Interviewer: The target is lysine 2,3-aminomutase, with this sequence: MIHFEHPDEITRQTVEAVRKLRSIGTICFSQSVFLKGVNDSYETLYKLFSRLVEIGIKPYYLFRCDPVKGAEHFIVDIKKEIEITTKLRASLSGLACPMYVIDVPGGSGKVPVPLNFWKYNLNTYKDFKEKHIHI

The starting minibinder is: QRARAPGMEAELRGDRLRVTVTSPVDRPVFINFFARLNDEDFSVKIIDYRNRGKLKLAVLIYFPGGSPVTYVFDVRVGSTVVVPVRRRHQ

Computed backbone of the complex, before any changes:
């Protein structure tokens, strides 16, 4: 896993290194973290993930920044993160769009964050009397 | 090991990382490198950027299997910071 936070981190040396790894059969993946003031825009992340795929890196994870001491100012508002990632999912190819996740402290796993594409209310269905029931 | 980008310089010596800010920045500027300490691979990302008009320096140290260890400083041109390279317990 290679860590990229901004498209300006992709250099000629980056492209050359990935090319060498791929030539011996290595599959290259990336991880990114939302960083307020650095990459917290749709345009920046679109450019990053598009360029990663172009050079042969599959964007795998996009993380919400951990709420640790000293890093609090990097934390982006969750509504903004969901808005950006919803736009990315709608505009990037499936290969270029990473999974948006929260890394659970203590190594308990990476929890996917729901996006704003869901049109169904899974907590509601019609009963046999056509009454909407919330579950 | 030494690395440079517009407006900053970095030197890793042993388990200490020294970073100097040499000019102001209008866009984020990055230094990235890979290294090994105590038979463990890690990577370092140094970001010189502005947040609400203030010049900042972030150092992210990535160890396998965990969240990065992160340091953030308020800086000005001529500032030097030194950070340790070590894992954080969770």
């Amino acid at each position: 896993m290679i860590h990229f936070e901004h498209p300006d981190e992709i250099t000629r040396q980056t492209v050359e290194a990935v090319r060498k790894l791929r030539s011996i059969g290595t599959i290259c993946f990336s991880q990114s973290v939302f960083l307020k003031g650095v990459n917290d825009s749709y345009e920046t992340l679109y450019k990053l993930f598009s360029r990663l795929v172009e050079i042969g890196i599959k964007p795998y994870y996009l993380f919400r920044c951990d709420p640790v001491k000293g890093a609090e100012h990097f934390i982006v508002d969750i509504k903004k993160e969901i808005e950006i990632t919803t736009k990315l999912r709608a505009s990037l190819s499936g290969l270029a769009c990473p999974m948006y996740v929260i890394d659970v402290p203590g190594g308990s796993g990476k929890v996917p964050v729901p996006l704003n594409f869901w049109k169904y209310n899974l907590n509601t269905y019609k009963d046999f009397k056509e009454k909407h029931i919330h579950i | 090991q030494r690395a440079r980008a517009p407006g900053m310089e970095a030197e890793l010596r042993g388990d200490r990382l020294r970073v100097t800010v040499t000019s102001p920045v209008d866009r984020p500027v990055f230094i990235n490198f890979f290294a090994r300490l105590n038979d463990e691979d890690f990577s370092v990302k140094i970001i010189d950027y502005r947040n609400r008009g203030k010049l900042k320096l972030a150092v992210l140290i990535y160890f396998p299997g965990g969240s990065p260890v992160t340091y953030v400083f308020d800086v000005r041109v001529g500032s030097t910071v030194v950070v340790p390279v070590r894992r954080r317990h969770q």

Designer: All structures and outcomes here are computed predictions, untested by experiment.

Interviewer: The first step is Phe73→Arg, on binder strand 7, where the phenylalanine has no steady target contact. Would this variant bind less well than the starting design?

Designer: No, it is predicted to bind about as well. The arginine finds no steady partner either, and the start remains the incumbent.

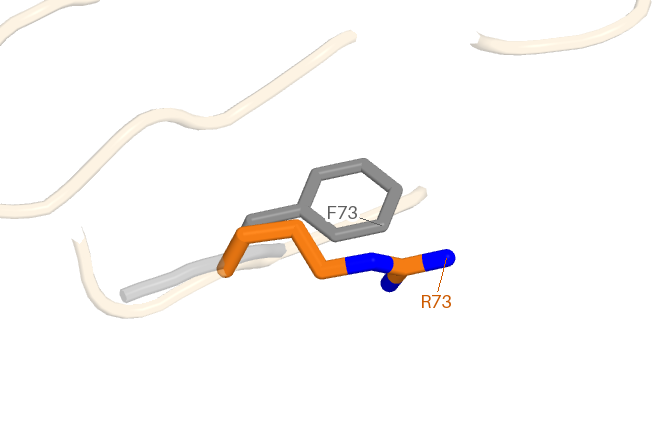
Phe73→Arg, with the old side chain gray and the new one orange; target residues, blue in these close-ups, are too distant to appear. Dashes in these pictures mark polar contacts in a single prediction; the text goes by what most predictions agree on, which may be fewer bonds.

Interviewer: Binder Thr80, on strand 8, also lacks a steady contact. Does Thr80→Ile strengthen the hold on the target?

Designer: No, predicted binding stays roughly where it was, probably because isoleucine also sits outside the interface. The incumbent stays.

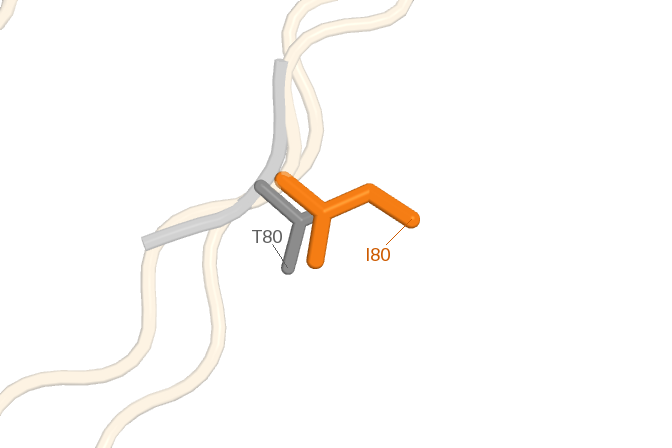
Thr80→Ile, with no target residue near enough to draw.

Interviewer: Binder loop residue Pro28 grazes target Asp8, Gly37 and Val38, while Ala35 has no steady partner. Tyr49, on strand 5, lies against target Val38 and Phe74 and hydrogen-bonds to His73. Does Pro28→Leu + Ala35→Ser + Tyr49→Phe improve or worsen binding?

Designer: It worsens predicted binding and is dropped. Leu28 meets target His6 and Val38, Phe49 meets Gly37, Val38 and Phe74, and Ser35 stays unengaged. The His73 bond disappears, as does binder Arg27's salt bridge to target Asp8. Those losses may matter, but no mutation is isolated.

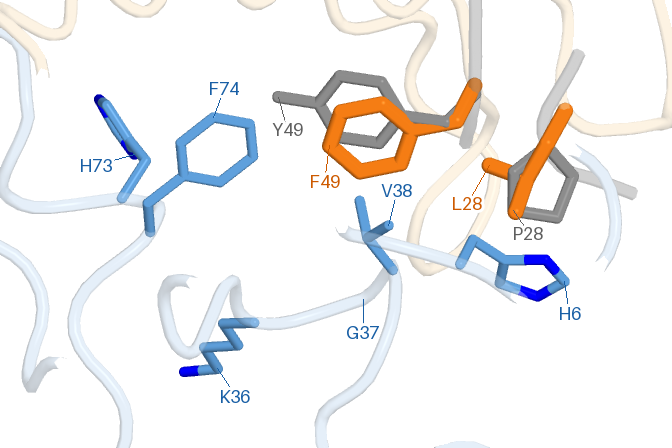
Tyr49→Phe and Pro28→Leu, with target His6, Gly37, Val38, His73 and Phe74.

Interviewer: Binder Asn32, on strand 4, hydrogen-bonds to target Glu9. Lys45, on strand 5, salt-bridges to that glutamate, touches target Glu5 and bonds to His3's backbone. Does Asn32→Tyr + Lys45→Ile raise, lower or preserve binding?

Designer: It lowers predicted binding sharply, leaving no reliable placement for the binder. Removing a positive charge beside two glutamates is a plausible cause, though the bulky tyrosine could contribute.

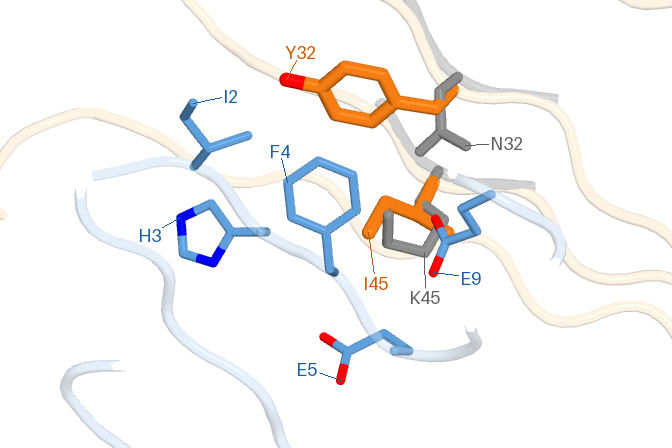
Lys45→Ile and Asn32→Tyr laid onto the earlier pose, with target His3, Glu5 and Glu9.

Interviewer: Take those positions again, plus binder loop residue Ser67, which hydrogen-bonds to target Asp66. What does Asn32→Ser + Lys45→Arg + Ser67→Arg do to affinity?

Designer: Predicted affinity falls steeply, and the binding geometry becomes uncertain. Keeping a positive charge at binder position 45 is apparently insufficient in this combination.

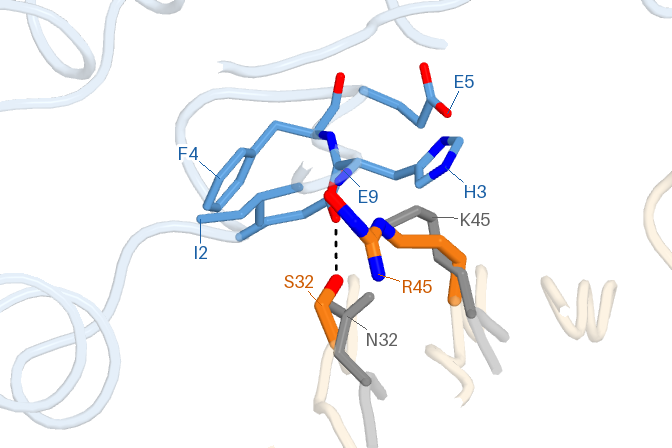
Lys45→Arg and Asn32→Ser, with target His3, Glu5 and Glu9.

Interviewer: Tyr49→Arg replaces the binder's ring against target Val38, His73 and Phe74. Would one anticipate weaker binding than the incumbent's?

Designer: Yes, much weaker binding is expected, with no dependable pose. A flexible, charged side chain probably suits the greasy valine and phenylalanine poorly.

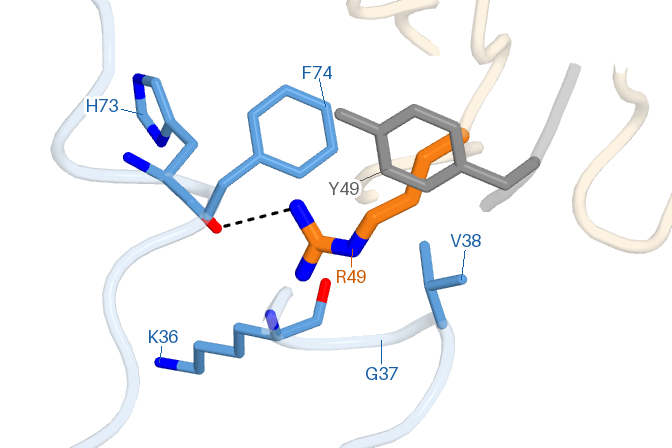
Tyr49→Arg, with target Val38, His73 and Phe74.

Interviewer: Asn32→His + Lys45→Arg + Val72→Trp changes two partners of target Glu9 and a strand 7 valine resting on target His73 and Phe74. Would it bind less well?

Designer: Yes, far less well in the prediction, with no trustworthy arrangement to inspect. Every joint change of binder positions 32 and 45 so far fares badly, suggesting a sensitive patch, though tryptophan might also crowd the interface.

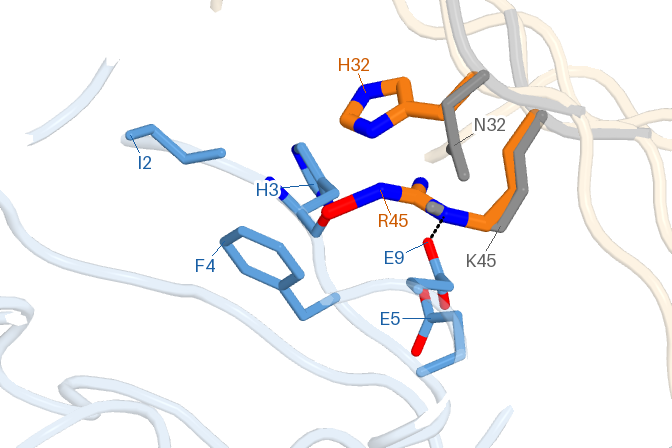
Lys45→Arg and Asn32→His, with target His3, Glu5 and Glu9.

Interviewer: In the binder's loops, Gly7 has no steady contact and Ser67 bonds to target Asp66. Does Gly7→Ser + Ser67→Ala strengthen the hold?

Designer: Yes, predicted binding strengthens, and this becomes the incumbent. The pose shifts: Ala67 nestles against target Phe63 and Asp103, its backbone bonding to Asp103, and binder Ile47 reaches target Glu5 and Val38. Binder Asn32 and Tyr49 lose their hydrogen bonds, so those seem dispensable. Ser7 stays unengaged, making the small alanine the likelier contributor, though it isn't tested alone.

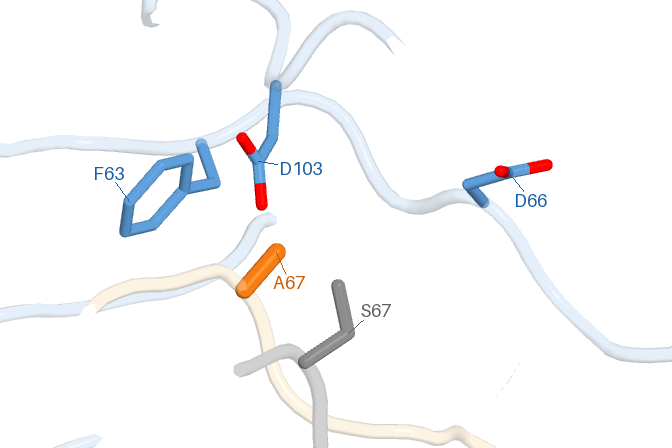
Ser67→Ala, with target Phe63, Asp66 and Asp103.

Interviewer: Binder loop residue Arg27 salt-bridges to target Asp8, and Val69, on strand 7, brushes target Val68. Can you tell me whether Arg27→Asp + Val69→Thr improves or worsens binding?

Designer: It greatly worsens predicted binding. Neither new residue holds a steady contact, and binder Ile47, Leu60 and Arg88 also lose interactions. Replacing Asp8's positive partner with a like charge is the likeliest problem, although the threonine may share the blame.

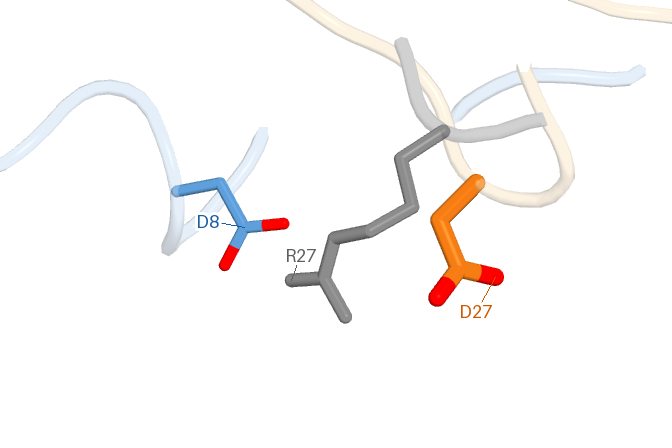
Arg27→Asp, with target Asp8.

Interviewer: Consider Pro68→Gly, at a binder loop residue lightly touching target Val33. Does it raise, lower or preserve binding?

Designer: It lowers predicted binding. Glycine loses that touch, although binder Leu60 picks up Val33. Proline restricts the backbone, so it may hold this loop in a useful shape that flexible glycine cannot maintain.

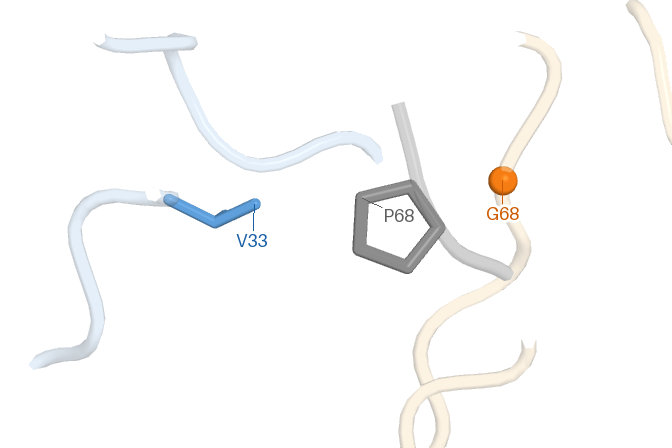
Pro68→Gly, with target Val33.

Interviewer: Binder Asn51, on strand 5, rests on target Gly37. In the binder's loops, Gly65's backbone bonds to target Lys110, while Arg88 bonds to the backbone of target Asp66 and Pro67 and touches Val68. What does Asn51→Asp + Gly65→Ala + Arg88→Ala do to affinity?

Designer: Predicted affinity drops heavily, and no convincing pose emerges. Alanine cannot replace arginine's side-chain hydrogen bonds, and losing glycine may strain its loop, but the effects can't be separated.

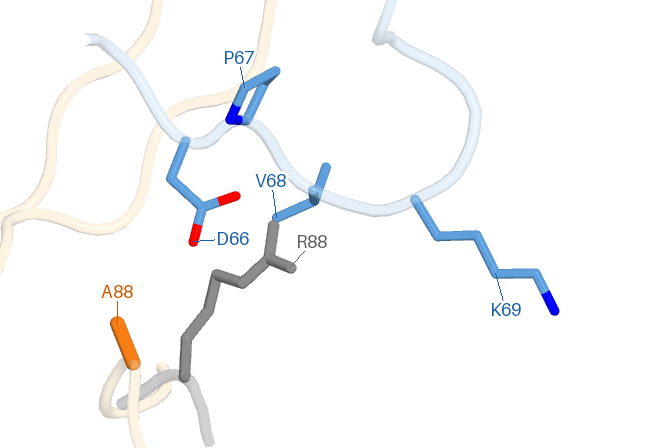
Arg88→Ala laid onto the earlier pose, with target Asp66, Pro67 and Val68.

Interviewer: Binder Val72 now sits against target Phe74. Would one anticipate Val72→Leu binding less well than the incumbent?

Designer: No, better binding is predicted, and the mutation is kept. Leucine retains Phe74, reaches target Pro67 and forms a backbone-to-backbone hydrogen bond with target Lys69, which binder Tyr71 now touches too. Binder Ile47 loses target Val38. The slightly longer hydrophobic side chain probably fills the space between the proline and phenylalanine better.

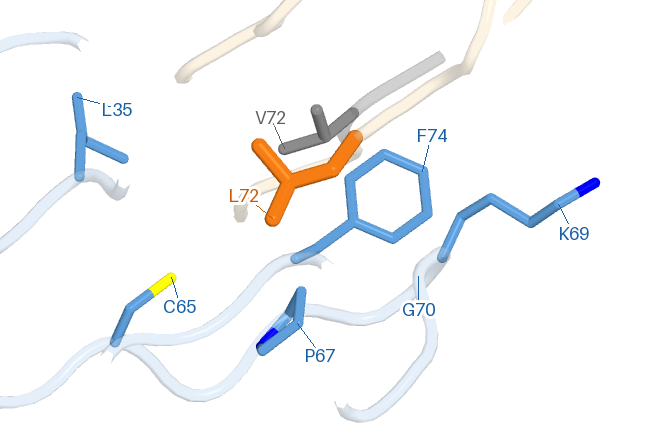
Val72→Leu, with target Pro67, Lys69 and Phe74.

Interviewer: Binder Phe34, on strand 4, and loop residue Arg52 lack steady contacts, while Phe73 now leans on target Lys69. Would Phe34→Pro + Arg52→Glu + Phe73→Arg bind less well?

Designer: No, it is predicted to bind better and becomes the incumbent. Pro34 and Glu52 have no steady partners, Arg73 only skims target Phe74, and binder Tyr71 and Leu72 lose their links to Lys69. The contacts don't explain this gain.

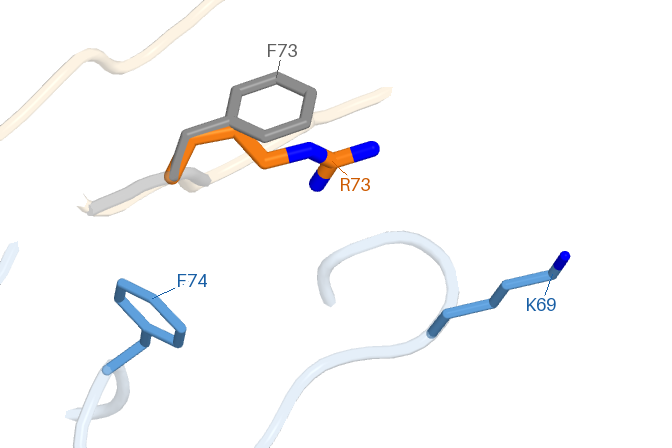
Phe73→Arg, with target Lys69 and Phe74.

Interviewer: Binder Tyr49 now lies against target Gly37 and Val38. Does Tyr49→Phe alone strengthen the hold?

Designer: No, predicted binding gets weaker. Phenylalanine keeps both contacts, while binder Ile47 regains target Val38 and binder Arg88 loses target Val68. The hydroxyl seems useful, but it has no hydrogen bond to the target in the incumbent, so the reason is unclear.

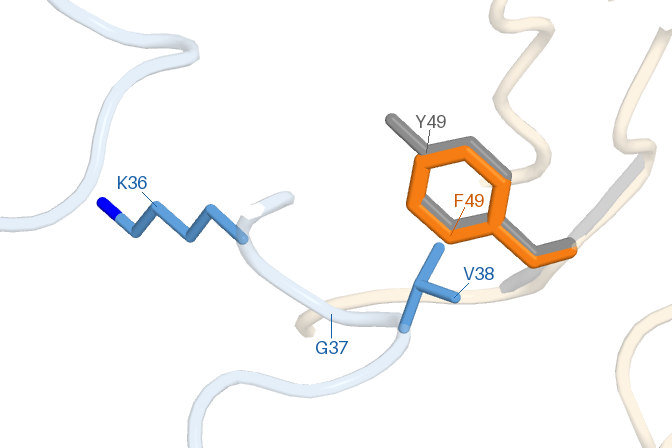
Tyr49→Phe, with target Lys36, Gly37 and Val38.

Interviewer: Binder Tyr62, on strand 6, touches target His3 and bonds to Glu5. Ala67 sits against target Phe63 and Asp103, and terminal Gln90 grazes target Gly106. Does Tyr62→Leu + Ala67→Phe + Gln90→Glu improve or worsen binding?

Designer: It worsens predicted binding severely. Leu62 keeps His3 but loses the Glu5 bond, and Glu90 remains peripheral. Phe67 additionally reaches target Lys110, yet its backbone bond to Asp103 goes, as does binder Gly66's to target Gln31. The large ring may displace the loop, with lost hydrogen bonds outweighing contacts gained elsewhere.

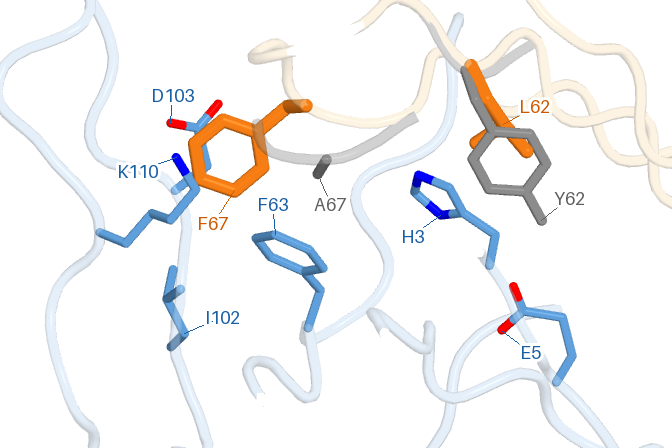
Ala67→Phe and Tyr62→Leu, with target His3, Glu5, Phe63, Asp103 and Lys110.

Interviewer: Binder Thr70, on strand 7, touches target Cys65 and Pro67 and pairs backbones with Val68. Consider Thr70→Trp. Does it raise, lower or preserve binding?

Designer: It lowers predicted binding a great deal. Tryptophan contacts target Val33 and Cys65, but Pro67 and the backbone pairing are lost, and binder Leu60, Gly66 and Ala67 lose interactions too. Its bulk probably pries apart a closely fitted stretch.

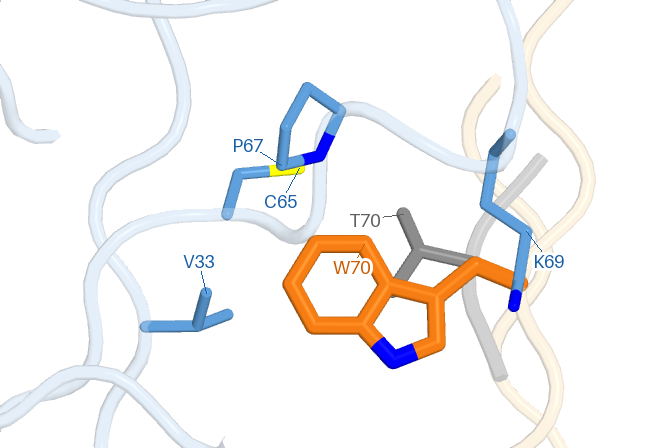
Thr70→Trp, with target Val33, Cys65 and Pro67.

Interviewer: Binder Phe30, on strand 4, covers target His6 and Glu9. What does Phe30→Asn do to affinity?

Designer: Predicted affinity falls sharply. Asparagine keeps only Glu9, and binder Lys45 loses its packing there while gaining a salt bridge to target Glu5. A small amide probably cannot replace the broad ring surface against the histidine.

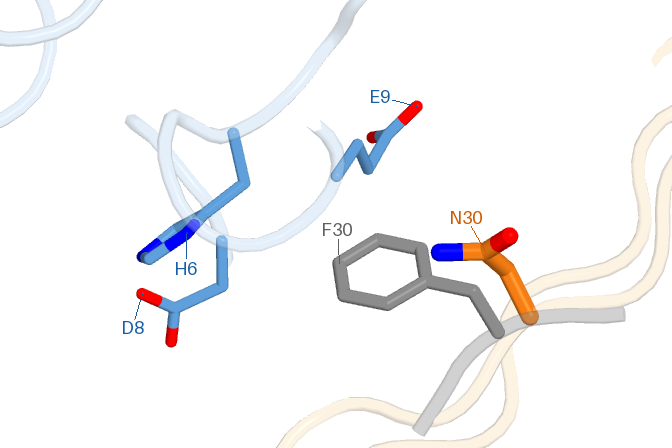
Phe30→Asn, with target His6, Asp8 and Glu9.

Interviewer: Binder Arg27 pairs with target Asp8, Leu60 on strand 6 meets target Val33 and Leu35, and Tyr71 on strand 7 meets target Val68. Would one anticipate weaker binding from Arg27→Tyr + Leu60→Lys + Tyr71→Arg?

Designer: Yes, far weaker binding is predicted, and the binder cannot be placed reliably. Removing a salt bridge and putting charges against hydrophobic residues could each contribute.

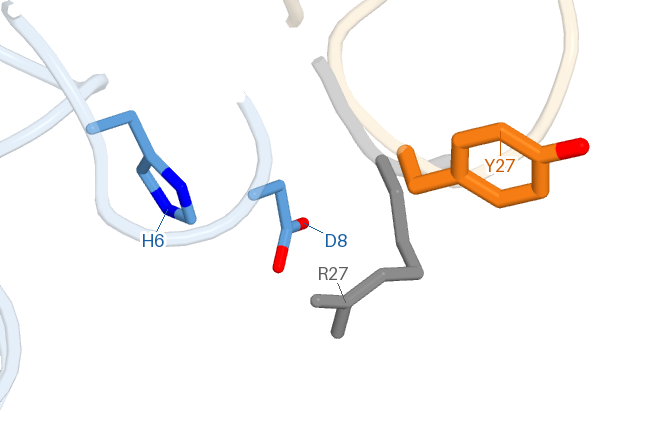
Arg27→Tyr laid onto the earlier pose, with target His6 and Asp8.

Interviewer: Binder Asn51 touches target Gly37. Arg88 holds target Asp66 by a salt bridge and a backbone bond, and rests on Val68. Would Asn51→Leu + Arg88→Pro bind less well?

Designer: Yes, weaker binding is predicted, so the incumbent stays. Leu51 contacts target Lys36 instead, and Pro88 has no steady partner. Losing the arginine's grip is a likely cause, though not an isolated one.

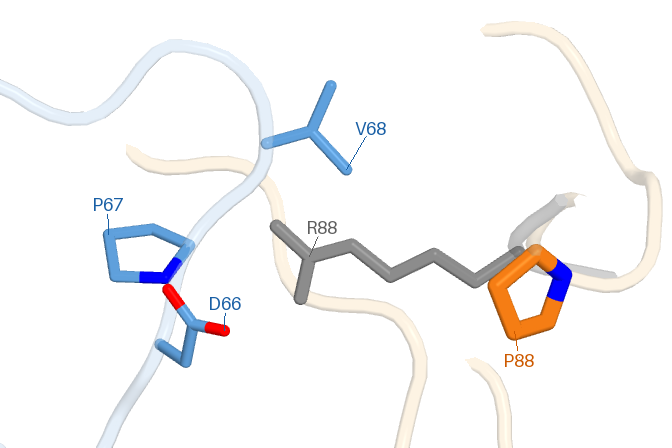
Arg88→Pro, with target Asp66, Pro67 and Val68.

Interviewer: Which design comes out best overall?

Designer: The one carrying Gly7→Ser + Phe34→Pro + Arg52→Glu + Ser67→Ala + Val72→Leu + Phe73→Arg. It is predicted to bind far better than the start, with a confidently modelled interface.

Its sequence is: QRARAPSMEAELRGDRLRVTVTSPVDRPVFINFPARLNDEDFSVKIIDYRNEGKLKLAVLIYFPGGAPVTYLRDVRVGSTVVVPVRRRHQ

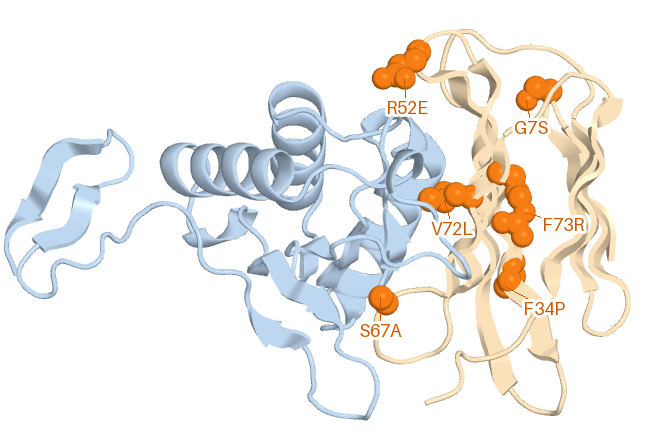
The whole final complex, with the target pale blue, the binder pale orange and side chains that differ from the start as orange spheres.

Interviewer: What does this target want from a binder?

Designer: At the target's acidic patch, the predictions favor positive charges and hydrogen-bond donors: binder Arg27 for target Asp8, Lys45 for Glu9 and Tyr62 for Glu5. Binder Arg88 serves target Asp66 similarly. That evidence comes from combined mutations.

Single mutations support an aromatic ring at binder position 30, tyrosine at 49, proline at 68, compact threonine at 70 and leucine at 72. The modelled contacts also favor hydrophobic Leu60 against target Val33 and Leu35, and small Ala67 against target Phe63 and Asp103.

The predictions argue against removing the acidic residues' partners, placing charges on hydrophobic patches, loosening the loop at binder position 68, or adding bulk at 67 and 70, where the binder's backbone comes close enough to hydrogen-bond to the target.